# Recognition of an 18S rRNA methyltransferase by a helical minibinder

A surface that mixes positive charges with hydrophobic side chains poses a double problem. A binder must cover the nonpolar groups while leaving the neighbouring lysines and arginines either hydrated or paired with polar partners. The target here, an 18S rRNA (pseudouridine-N1)-methyltransferase from Bilateria, presents such a site to a minibinder of 69 residues.

Target sequence: MSEEYDTVAPPGAKRMKTDEFIEQKRVLYVVLEGCSLESAKIGKDYVILCSDKHANFLRKNKKDPAEYRPDILHQCLLNLLDSPLNRAGQLQVFFRTNKSVLVQVSPQCRIPRTFDRFCGLMVQLLHKLVVRAADSSQKLLTVIKNPVSNYLPVGSRKLLMSFNTEELILPNKLISPEDEAPLVVAIGGIARGKNDLNRKLVSARAVTINTSNAVPQ

Starting binder: DDARADVIAADVRRAIEAGNDDLALRLLDIFQAYEEMAGGPDGDALFRLYESGAPPDEILDWVARRRRR

Backbone model:
Amino acid sequence: MSEEYDTVAPPGAKRMKTDEFIEQKRVLYVVLEGCSLESAKIGKDYVILCSDKHANFLRKNKKDPAEYRPDILHQCLLNLLDSPLNRAGQLQVFFRTNKSVLVQVSPQCRIPRTFDRFCGLMVQLLHKLVVRAADSSQKLLTVIKNPVSNYLPVGSRKLLMSFNTEELILPNKLISPEDEAPLVVAIGGIARGKNDLNRKLVSARAVTINTSNAVPQ
Amino acid sequence: DDARADVIAADVRRAIEAGNDDLALRLLDIFQAYEEMAGGPDGDALFRLYESGAPPDEILDWVARRRRR
Repeated sequence: MSEEYDTVAPPGAKRMKTDEFIEQKRVLYVVLEGCSLESAKIGKDYVILCSDKHANFLRKNKKDPAEYRPDILHQCLLNLLDSPLNRAGQLQVFFRTNKSVLVQVSPQCRIPRTFDRFCGLMVQLLHKLVVRAADSSQKLLTVIKNPVSNYLPVGSRKLLMSFNTEELILPNKLISPEDEAPLVVAIGGIARGKNDLNRKLVSARAVTINTSNAVPQ
Repeated sequence: DDARADVIAADVRRAIEAGNDDLALRLLDIFQAYEEMAGGPDGDALFRLYESGAPPDEILDWVARRRRR
């Protein structure tokens, strides 16, 4: 006989403990800041402005083409969502554009492999504010309200990274086996130039998979 | 339903682009409420209220009352 129901453990207590731990699957949150993602109508079509395709349009409108690198965001998203941590459901990605559009990226989102298809998807996102899976109502990409801190776990460790730093972050410094708190990595300066971020993110992916506390089954 | 959602989404996008954070927040809430109610009489009623030019706060008060039913 269960002692704790007068002195026995009631079923509600067990269920409450289980419910609380089900929601603690995320171990890494990535916030891509300063992303270049801006649509414009050129001719009869909406496009995502990019430095090599739309340089004449950008200069005519007194904009610096070097600041228009949505291909960097594209590669970052491919690398993050292809990661084993993401496939395990332990990664949550956000990105925020230079126009302050904040986007939550579902772990189940499949980022188009080609840049042209990515741009088409981004035009859809910016116009409809949500992209859903075709065979379900699951949100894959969602424009959400600032600030991003409302969507981050309380007590998380926060790291700021920049494209302009030459300091390499060793993989074991991103996720510690002894640290149960989720890690938030904010990455700024996404809008400009080719850089080493994709290689740094690839290295971080490898360490995250090997040291994730959410996987110590 | 898509066309109606597109009208609201375009207004949210324009408010964000204009830097009108207060309006963008309210319109995003209205958009999300419409997405929840779309395809039924509440979605129809919400959009008619939106289309009539009612202030965003009035629309959100209406939404809150409907959610309590």

On the binder's first helix, Asp6 forms a salt bridge with target Lys128. Ala9 rests against target Lys128 and Leu129, Val12 against Leu129, Arg13 against His127, and Ile16 against Val101. On the second helix, Leu25 meets target Lys145, Leu28 meets Ile144 and Lys145, and Phe31 meets Leu129. Binder Asp29 and Glu35 pair with target Lys145 and Arg132, respectively.

All structures and binding outcomes here are computational estimates, and none has been measured. Each step makes a mutation in the template, meaning the best binder so far, and is judged against it.

## Step 1: p.Arg13Glu

With p.Arg13Glu, predicted binding is weaker. The template's arginine lies against target His127, but the variant cannot be placed reliably, so its contacts are unknown. A shorter side chain of opposite charge may be a poor substitute beside the histidine ring.

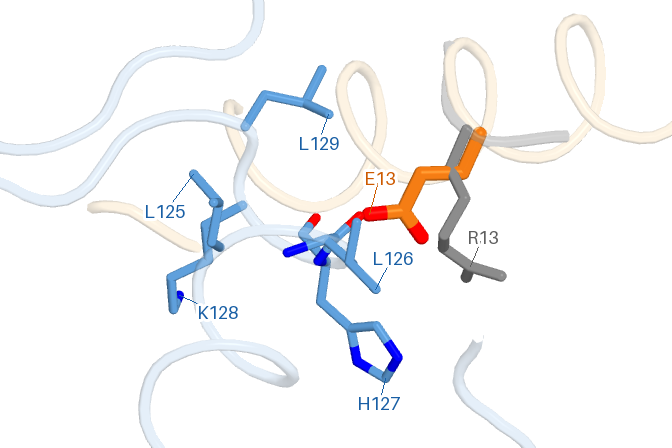
The p.Arg13Glu variant is laid onto the template's pose near target His127 and Leu129, with the old side chain gray, the new one orange and target residues blue. In every panel, a dashed line is a polar contact in that particular model; the text goes by what most predictions agree on, which may be fewer bonds.

## Step 2: p.Asp6Pro

Predicted affinity decreases with p.Asp6Pro. The mutation removes the carboxylate that pairs with target Lys128, and no dependable model of the complex emerges. Proline also lacks the amide hydrogen used in helical hydrogen bonding, so both lost charge and a disturbed first helix could contribute.

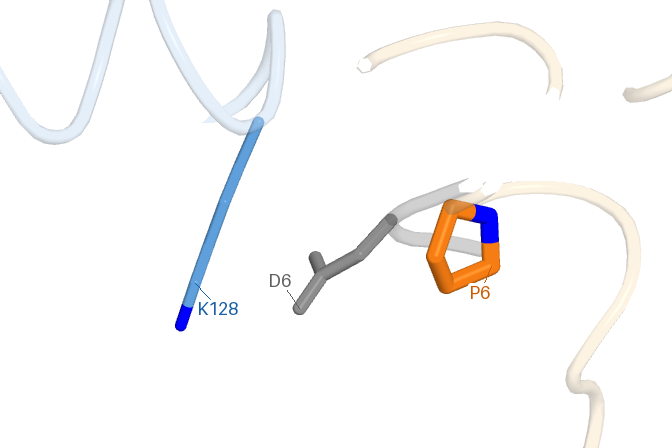
The site of p.Asp6Pro is shown with target Lys128.

## Step 3: p.Arg13Ser

The mutation p.Arg13Ser weakens predicted binding, and the binder's placement becomes uncertain. Since neutral serine and acidic glutamate both fall short, charge reversal alone is an unlikely explanation. Both lack arginine's reach and flat guanidinium group, which may be what suits target His127.

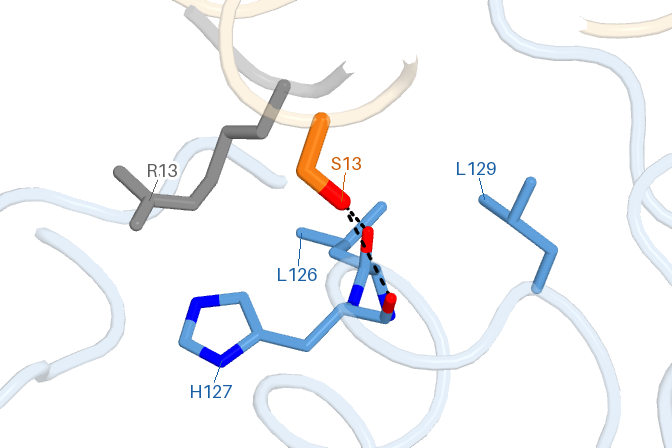
Target Leu126, His127 and Leu129 are drawn around p.Arg13Ser.

## Step 4: p.Glu35His

For p.Glu35His, predicted binding is weaker than the template's. Glutamate forms a salt bridge with target Arg132, which a mostly neutral imidazole cannot reproduce. Without a trustworthy model of the variant complex, the cost of losing the charge cannot be separated from that of introducing the ring.

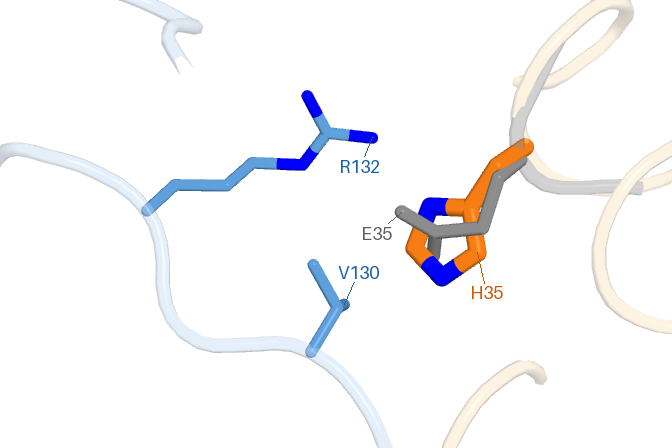
The p.Glu35His variant is superimposed on the template's pose beside target Val130 and Arg132.

## Step 5: p.Leu28Tyr

Introducing p.Leu28Tyr lowers predicted affinity. Leucine fits against target Ile144 and Lys145, whereas the tyrosine variant has no well-defined docking arrangement. The larger, rigid ring may be hard to accommodate here. The starting design remains the template.

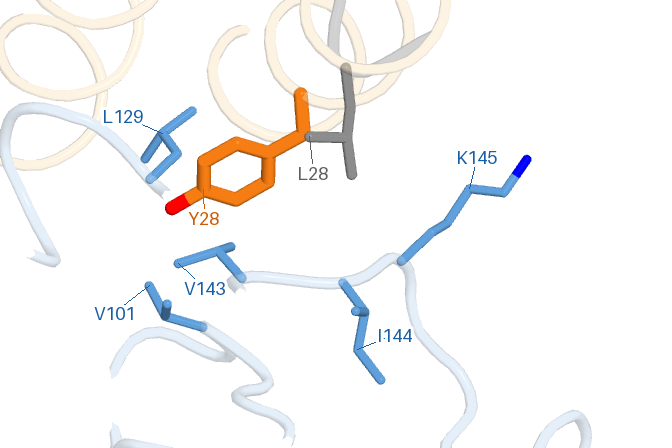
The view of p.Leu28Tyr includes target Val101, Leu129, Val143, Ile144 and Lys145.

## Step 6: p.Leu25Asn

With p.Leu25Asn, predicted binding is much stronger. Asparagine preserves leucine's contact with target Lys145 and adds a hydrogen bond to the backbone of target Asn146. On the first helix, binder Arg13 gains a hydrogen bond to the backbone of target His127, while binder Ala9 loses touch with target Lys128.

An amide can bond directionally to a peptide group, as a hydrocarbon cannot, and this plausibly helps seat the whole binder. The variant becomes the template.

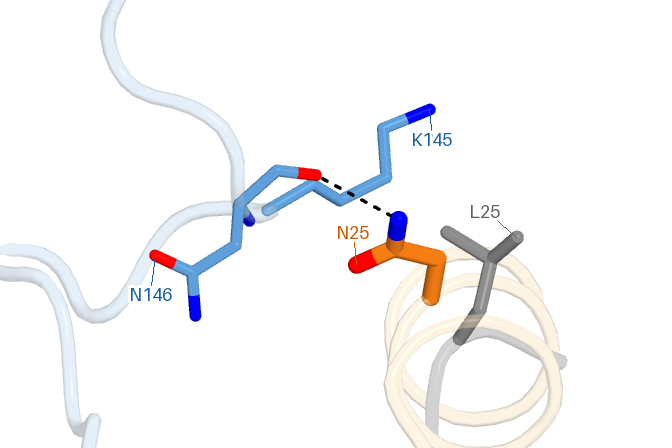
The mutation p.Leu25Asn appears beside target Lys145 and Asn146.

## Step 7: p.Gln32His

Predicted affinity increases with p.Gln32His. The glutamine, on the second helix, only grazes target Lys139, while histidine forms a hydrogen bond to the backbone of target Val143, in a strand. The less flexible side chain may hold its polar group in a useful position, apparently outweighing the loss of contact between binder Leu28 and target Ile144. The template now carries Asn25 and His32.

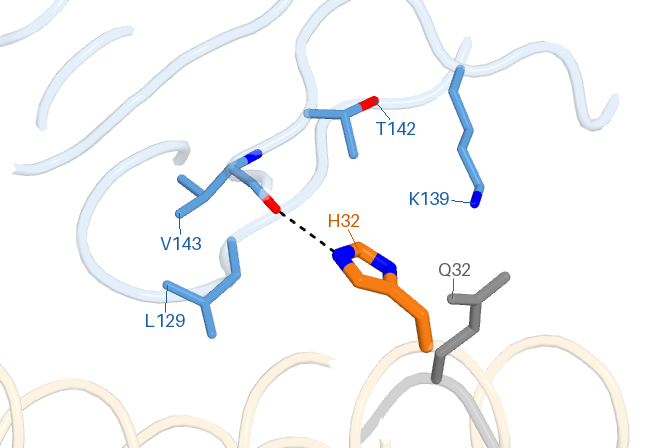
Target Leu129, Lys139, Thr142 and Val143 are shown with p.Gln32His.

## Step 8: p.Ile59Val

The mutation p.Ile59Val leaves predicted binding essentially unchanged. Neither side chain makes lasting contact with the target from this position on the fourth helix, and the binder seems to tolerate the smaller one. The template keeps Ile59.

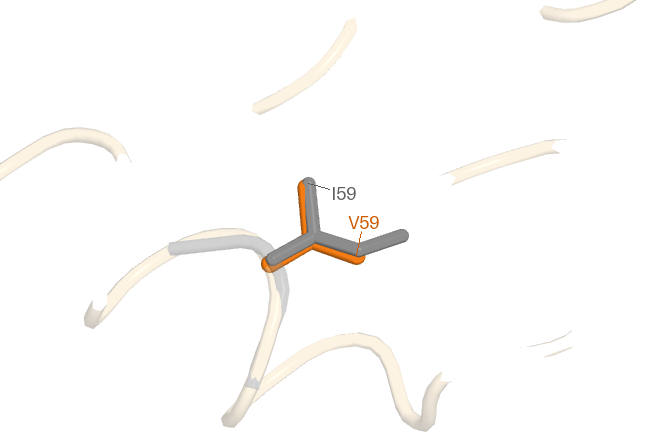
The site of p.Ile59Val has no target residue near enough to be drawn.

## Step 9: p.Asp6Trp

Predicted binding is weaker after p.Asp6Trp. Aspartate both touches target Lys128 and pairs with its charge; tryptophan lies against His127 and Lys128 but forms no salt bridge. Taken with the proline result, this suggests that a small acidic residue is worth more here than broad aromatic contact.

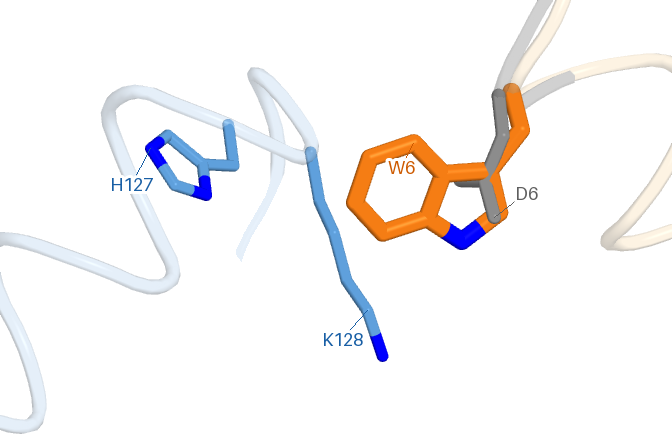
The mutation p.Asp6Trp is drawn with target His127 and Lys128.

## Step 10: p.Arg66Leu

With p.Arg66Leu, predicted affinity stays about the same. Neither residue engages the target consistently from the fourth helix, which probably explains why removing a charge matters so little. The mutation is not carried forward.

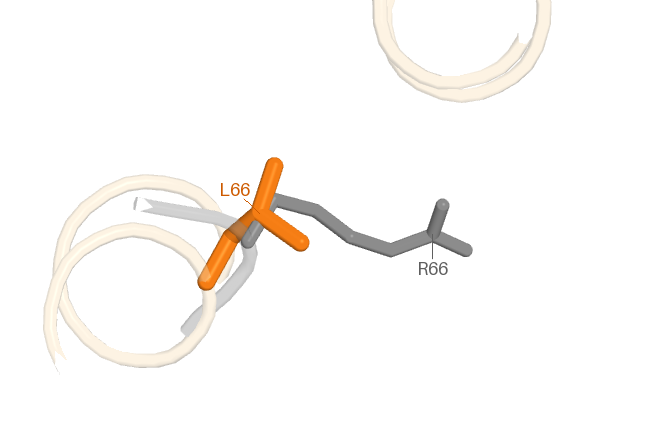
The close-up of p.Arg66Leu has no target residue within drawing range.

## Step 11: p.Asp29Glu

Predicted binding holds roughly steady with p.Asp29Glu. Glutamate preserves the salt bridge from the second helix to target Lys145, though it loses aspartate's close packing against that residue. The flexible lysine can presumably adjust to the longer acid. Asp29 stays in the template.

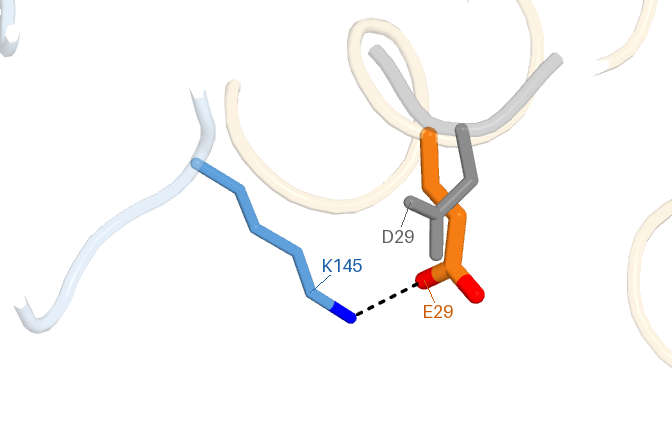
Target Lys145 is shown next to p.Asp29Glu.

## Step 12: p.Asp29Leu

The mutation p.Asp29Leu decreases predicted affinity. Leucine still touches target Lys145 but cannot pair with its ammonium group. The lost salt bridge is one possible cause, although this step cannot distinguish it from a poor fit of the bulkier hydrophobic side chain.

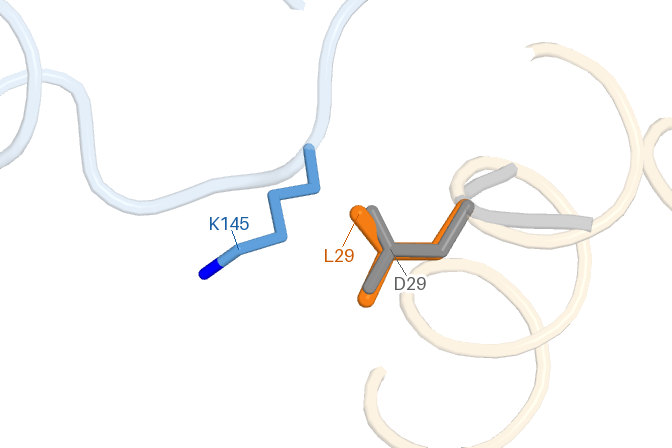
The site of p.Asp29Leu appears with target Lys145.

## Step 13: p.Glu35Leu

After p.Glu35Leu, predicted binding is comparable to the template's. The salt bridge to target Arg132 disappears, and leucine only brushes Val130 and Arg132, so the ion pair seems dispensable in this template. The earlier decrease with histidine may reflect that particular side chain or a less tolerant starting design. Glu35 is retained.

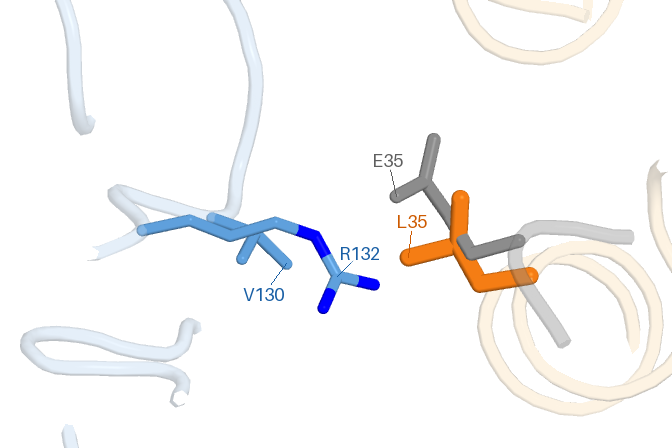
Target Val130 and Arg132 accompany p.Glu35Leu.

## Step 14: p.Leu28Tyr

In the template bearing Asn25 and His32, p.Leu28Tyr makes predicted binding much weaker. Tyrosine keeps leucine's contacts with target Val143 and Lys145, reaches Ile144, and forms a hydrogen bond to the Val143 backbone. On the first helix, however, binder Arg13 no longer rests against target His127.

The ring may gain its local contacts by shifting the binder at the expense of the wider fit. Excess bulk would be consistent with the decrease in both templates.

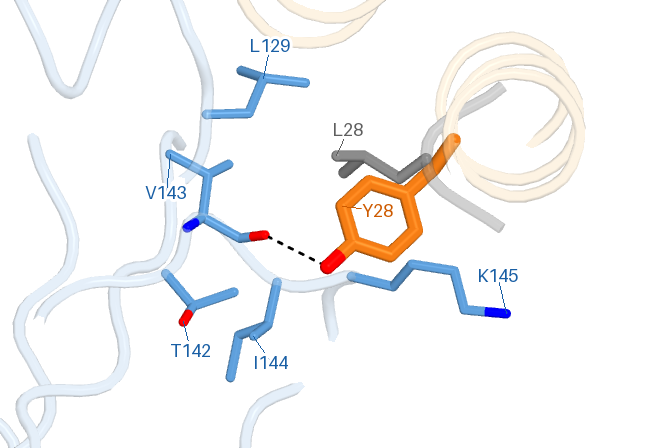
The mutation p.Leu28Tyr is shown among target Leu129, Thr142, Val143, Ile144 and Lys145.

## Step 15: p.His32Met

Predicted affinity falls with p.His32Met. The hydrogen bond to the backbone of target Val143 gives way to nonpolar contact with Val130. Binder Leu28 regains target Ile144, while binder Phe31 loses target Val130. Methionine and the original glutamine both lack the backbone bond, which supports it as the source of histidine's advantage.

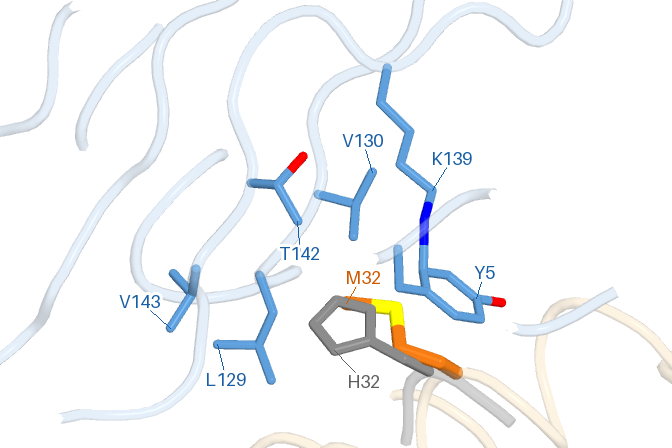
The view of p.His32Met includes target Val130, Lys139, Thr142 and Val143.

## Step 16: p.Ala9Ile

With p.Ala9Ile, predicted binding is weaker. Alanine touches target Leu129, and isoleucine extends the contact to His127 and Lys128, so the contacts alone do not explain the decrease. A larger, β-branched side chain may crowd the interface or suit the first helix less well.

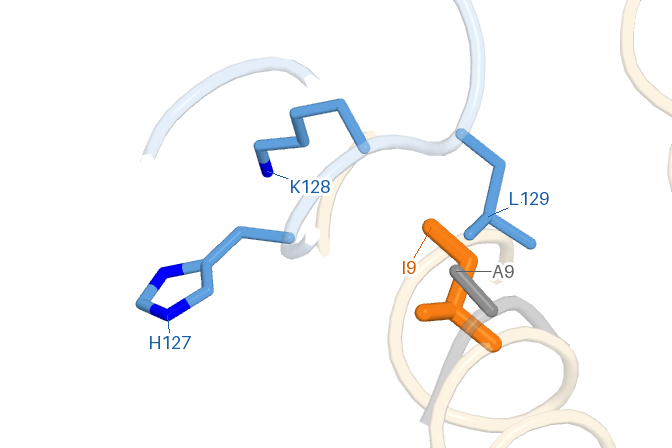
Target His127, Lys128 and Leu129 are drawn beside p.Ala9Ile.

## Step 17: p.Phe31Tyr

The mutation p.Phe31Tyr reduces predicted affinity. Phenylalanine lies against target Leu129 and Val130. Tyrosine keeps Leu129 and forms a hydrogen bond to the backbone of target Lys128, but gives up Val130, which binder Glu35 now touches. The new bond may not repay the altered ring packing and the cost of stripping water from the hydroxyl.

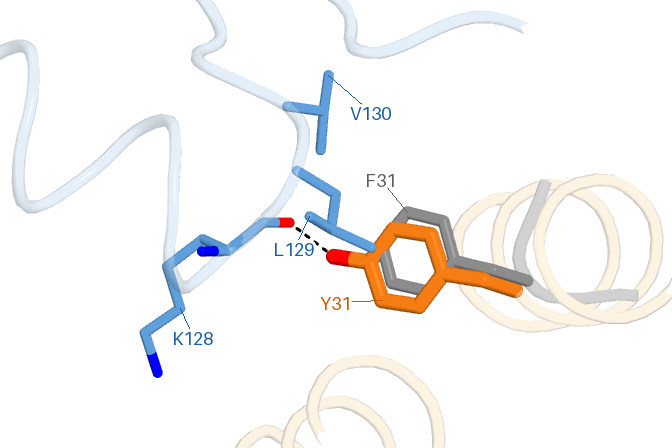
The site of p.Phe31Tyr is shown with target Lys128, Leu129 and Val130.

## Step 18: p.Asp29Pro

Predicted affinity is little changed by p.Asp29Pro. Proline touches target Lys145 without a salt bridge, while binder Asn25 gains packing against target Asn146 and binder Leu28 against target Ile144. These gains may offset the lost charge and proline's usual cost within a helix. An acid is thus not indispensable here, despite the leucine result. The mutation is not adopted.

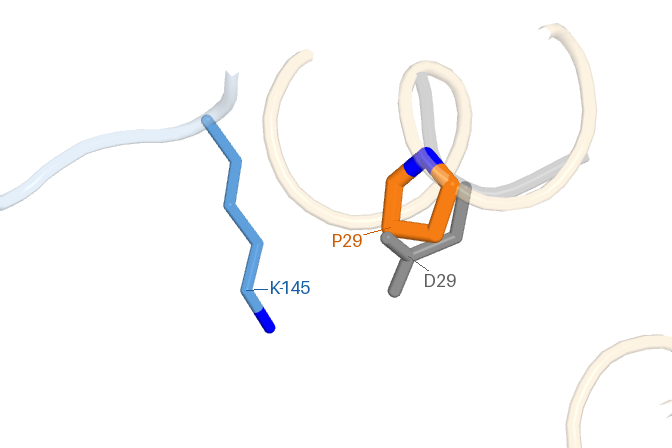
The mutation p.Asp29Pro is pictured with target Lys145.

## The resulting binder: p.Leu25Asn/p.Gln32His

The best design overall is p.Leu25Asn/p.Gln32His. Its predicted binding is much stronger than that of the starting design, and its interface is modelled with confidence.

Final binder: DDARADVIAADVRRAIEAGNDDLANRLLDIFHAYEEMAGGPDGDALFRLYESGAPPDEILDWVARRRRR

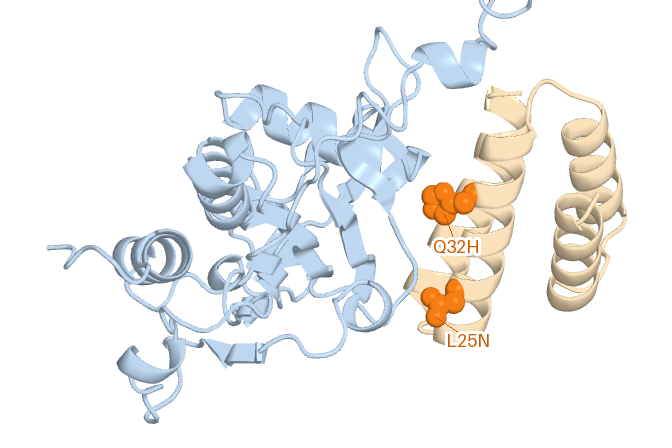
The whole complex shows the target in pale blue and the binder in pale orange, with the side chains of p.Leu25Asn/p.Gln32His as orange spheres.

## What this target wants from a binder

The predictions favor polar side chains on the second helix that reach the target's backbone: Asn25 for target Asn146, and His32 for target Val143. Between them, they favor nonpolar residues, with Leu28 against target Val143 and Lys145 and Phe31 against target Leu129 and Val130.

On the first helix, they favor an acidic Asp6 for target Lys128, a small Ala9 beside target Leu129, and a long, basic Arg13 at target His127. Binder Val12 and Ile16 supply further hydrophobic contact, although no mutation tests their importance.

The salt bridges from binder positions 29 and 35 appear more negotiable, since each can be lost with little predicted change, though leucine at 29 and, in the starting design, histidine at 35 are unfavorable. The mutations at binder positions 59 and 66, away from the interface, make little difference.

The predictions argue against proline or tryptophan at binder position 6, isoleucine at 9, shorter residues at 13, tyrosine at 28 or 31, and methionine at 32. Several of these add contacts or even a backbone hydrogen bond, so a new interaction seems to help only when its side chain also suits the fit of both helices.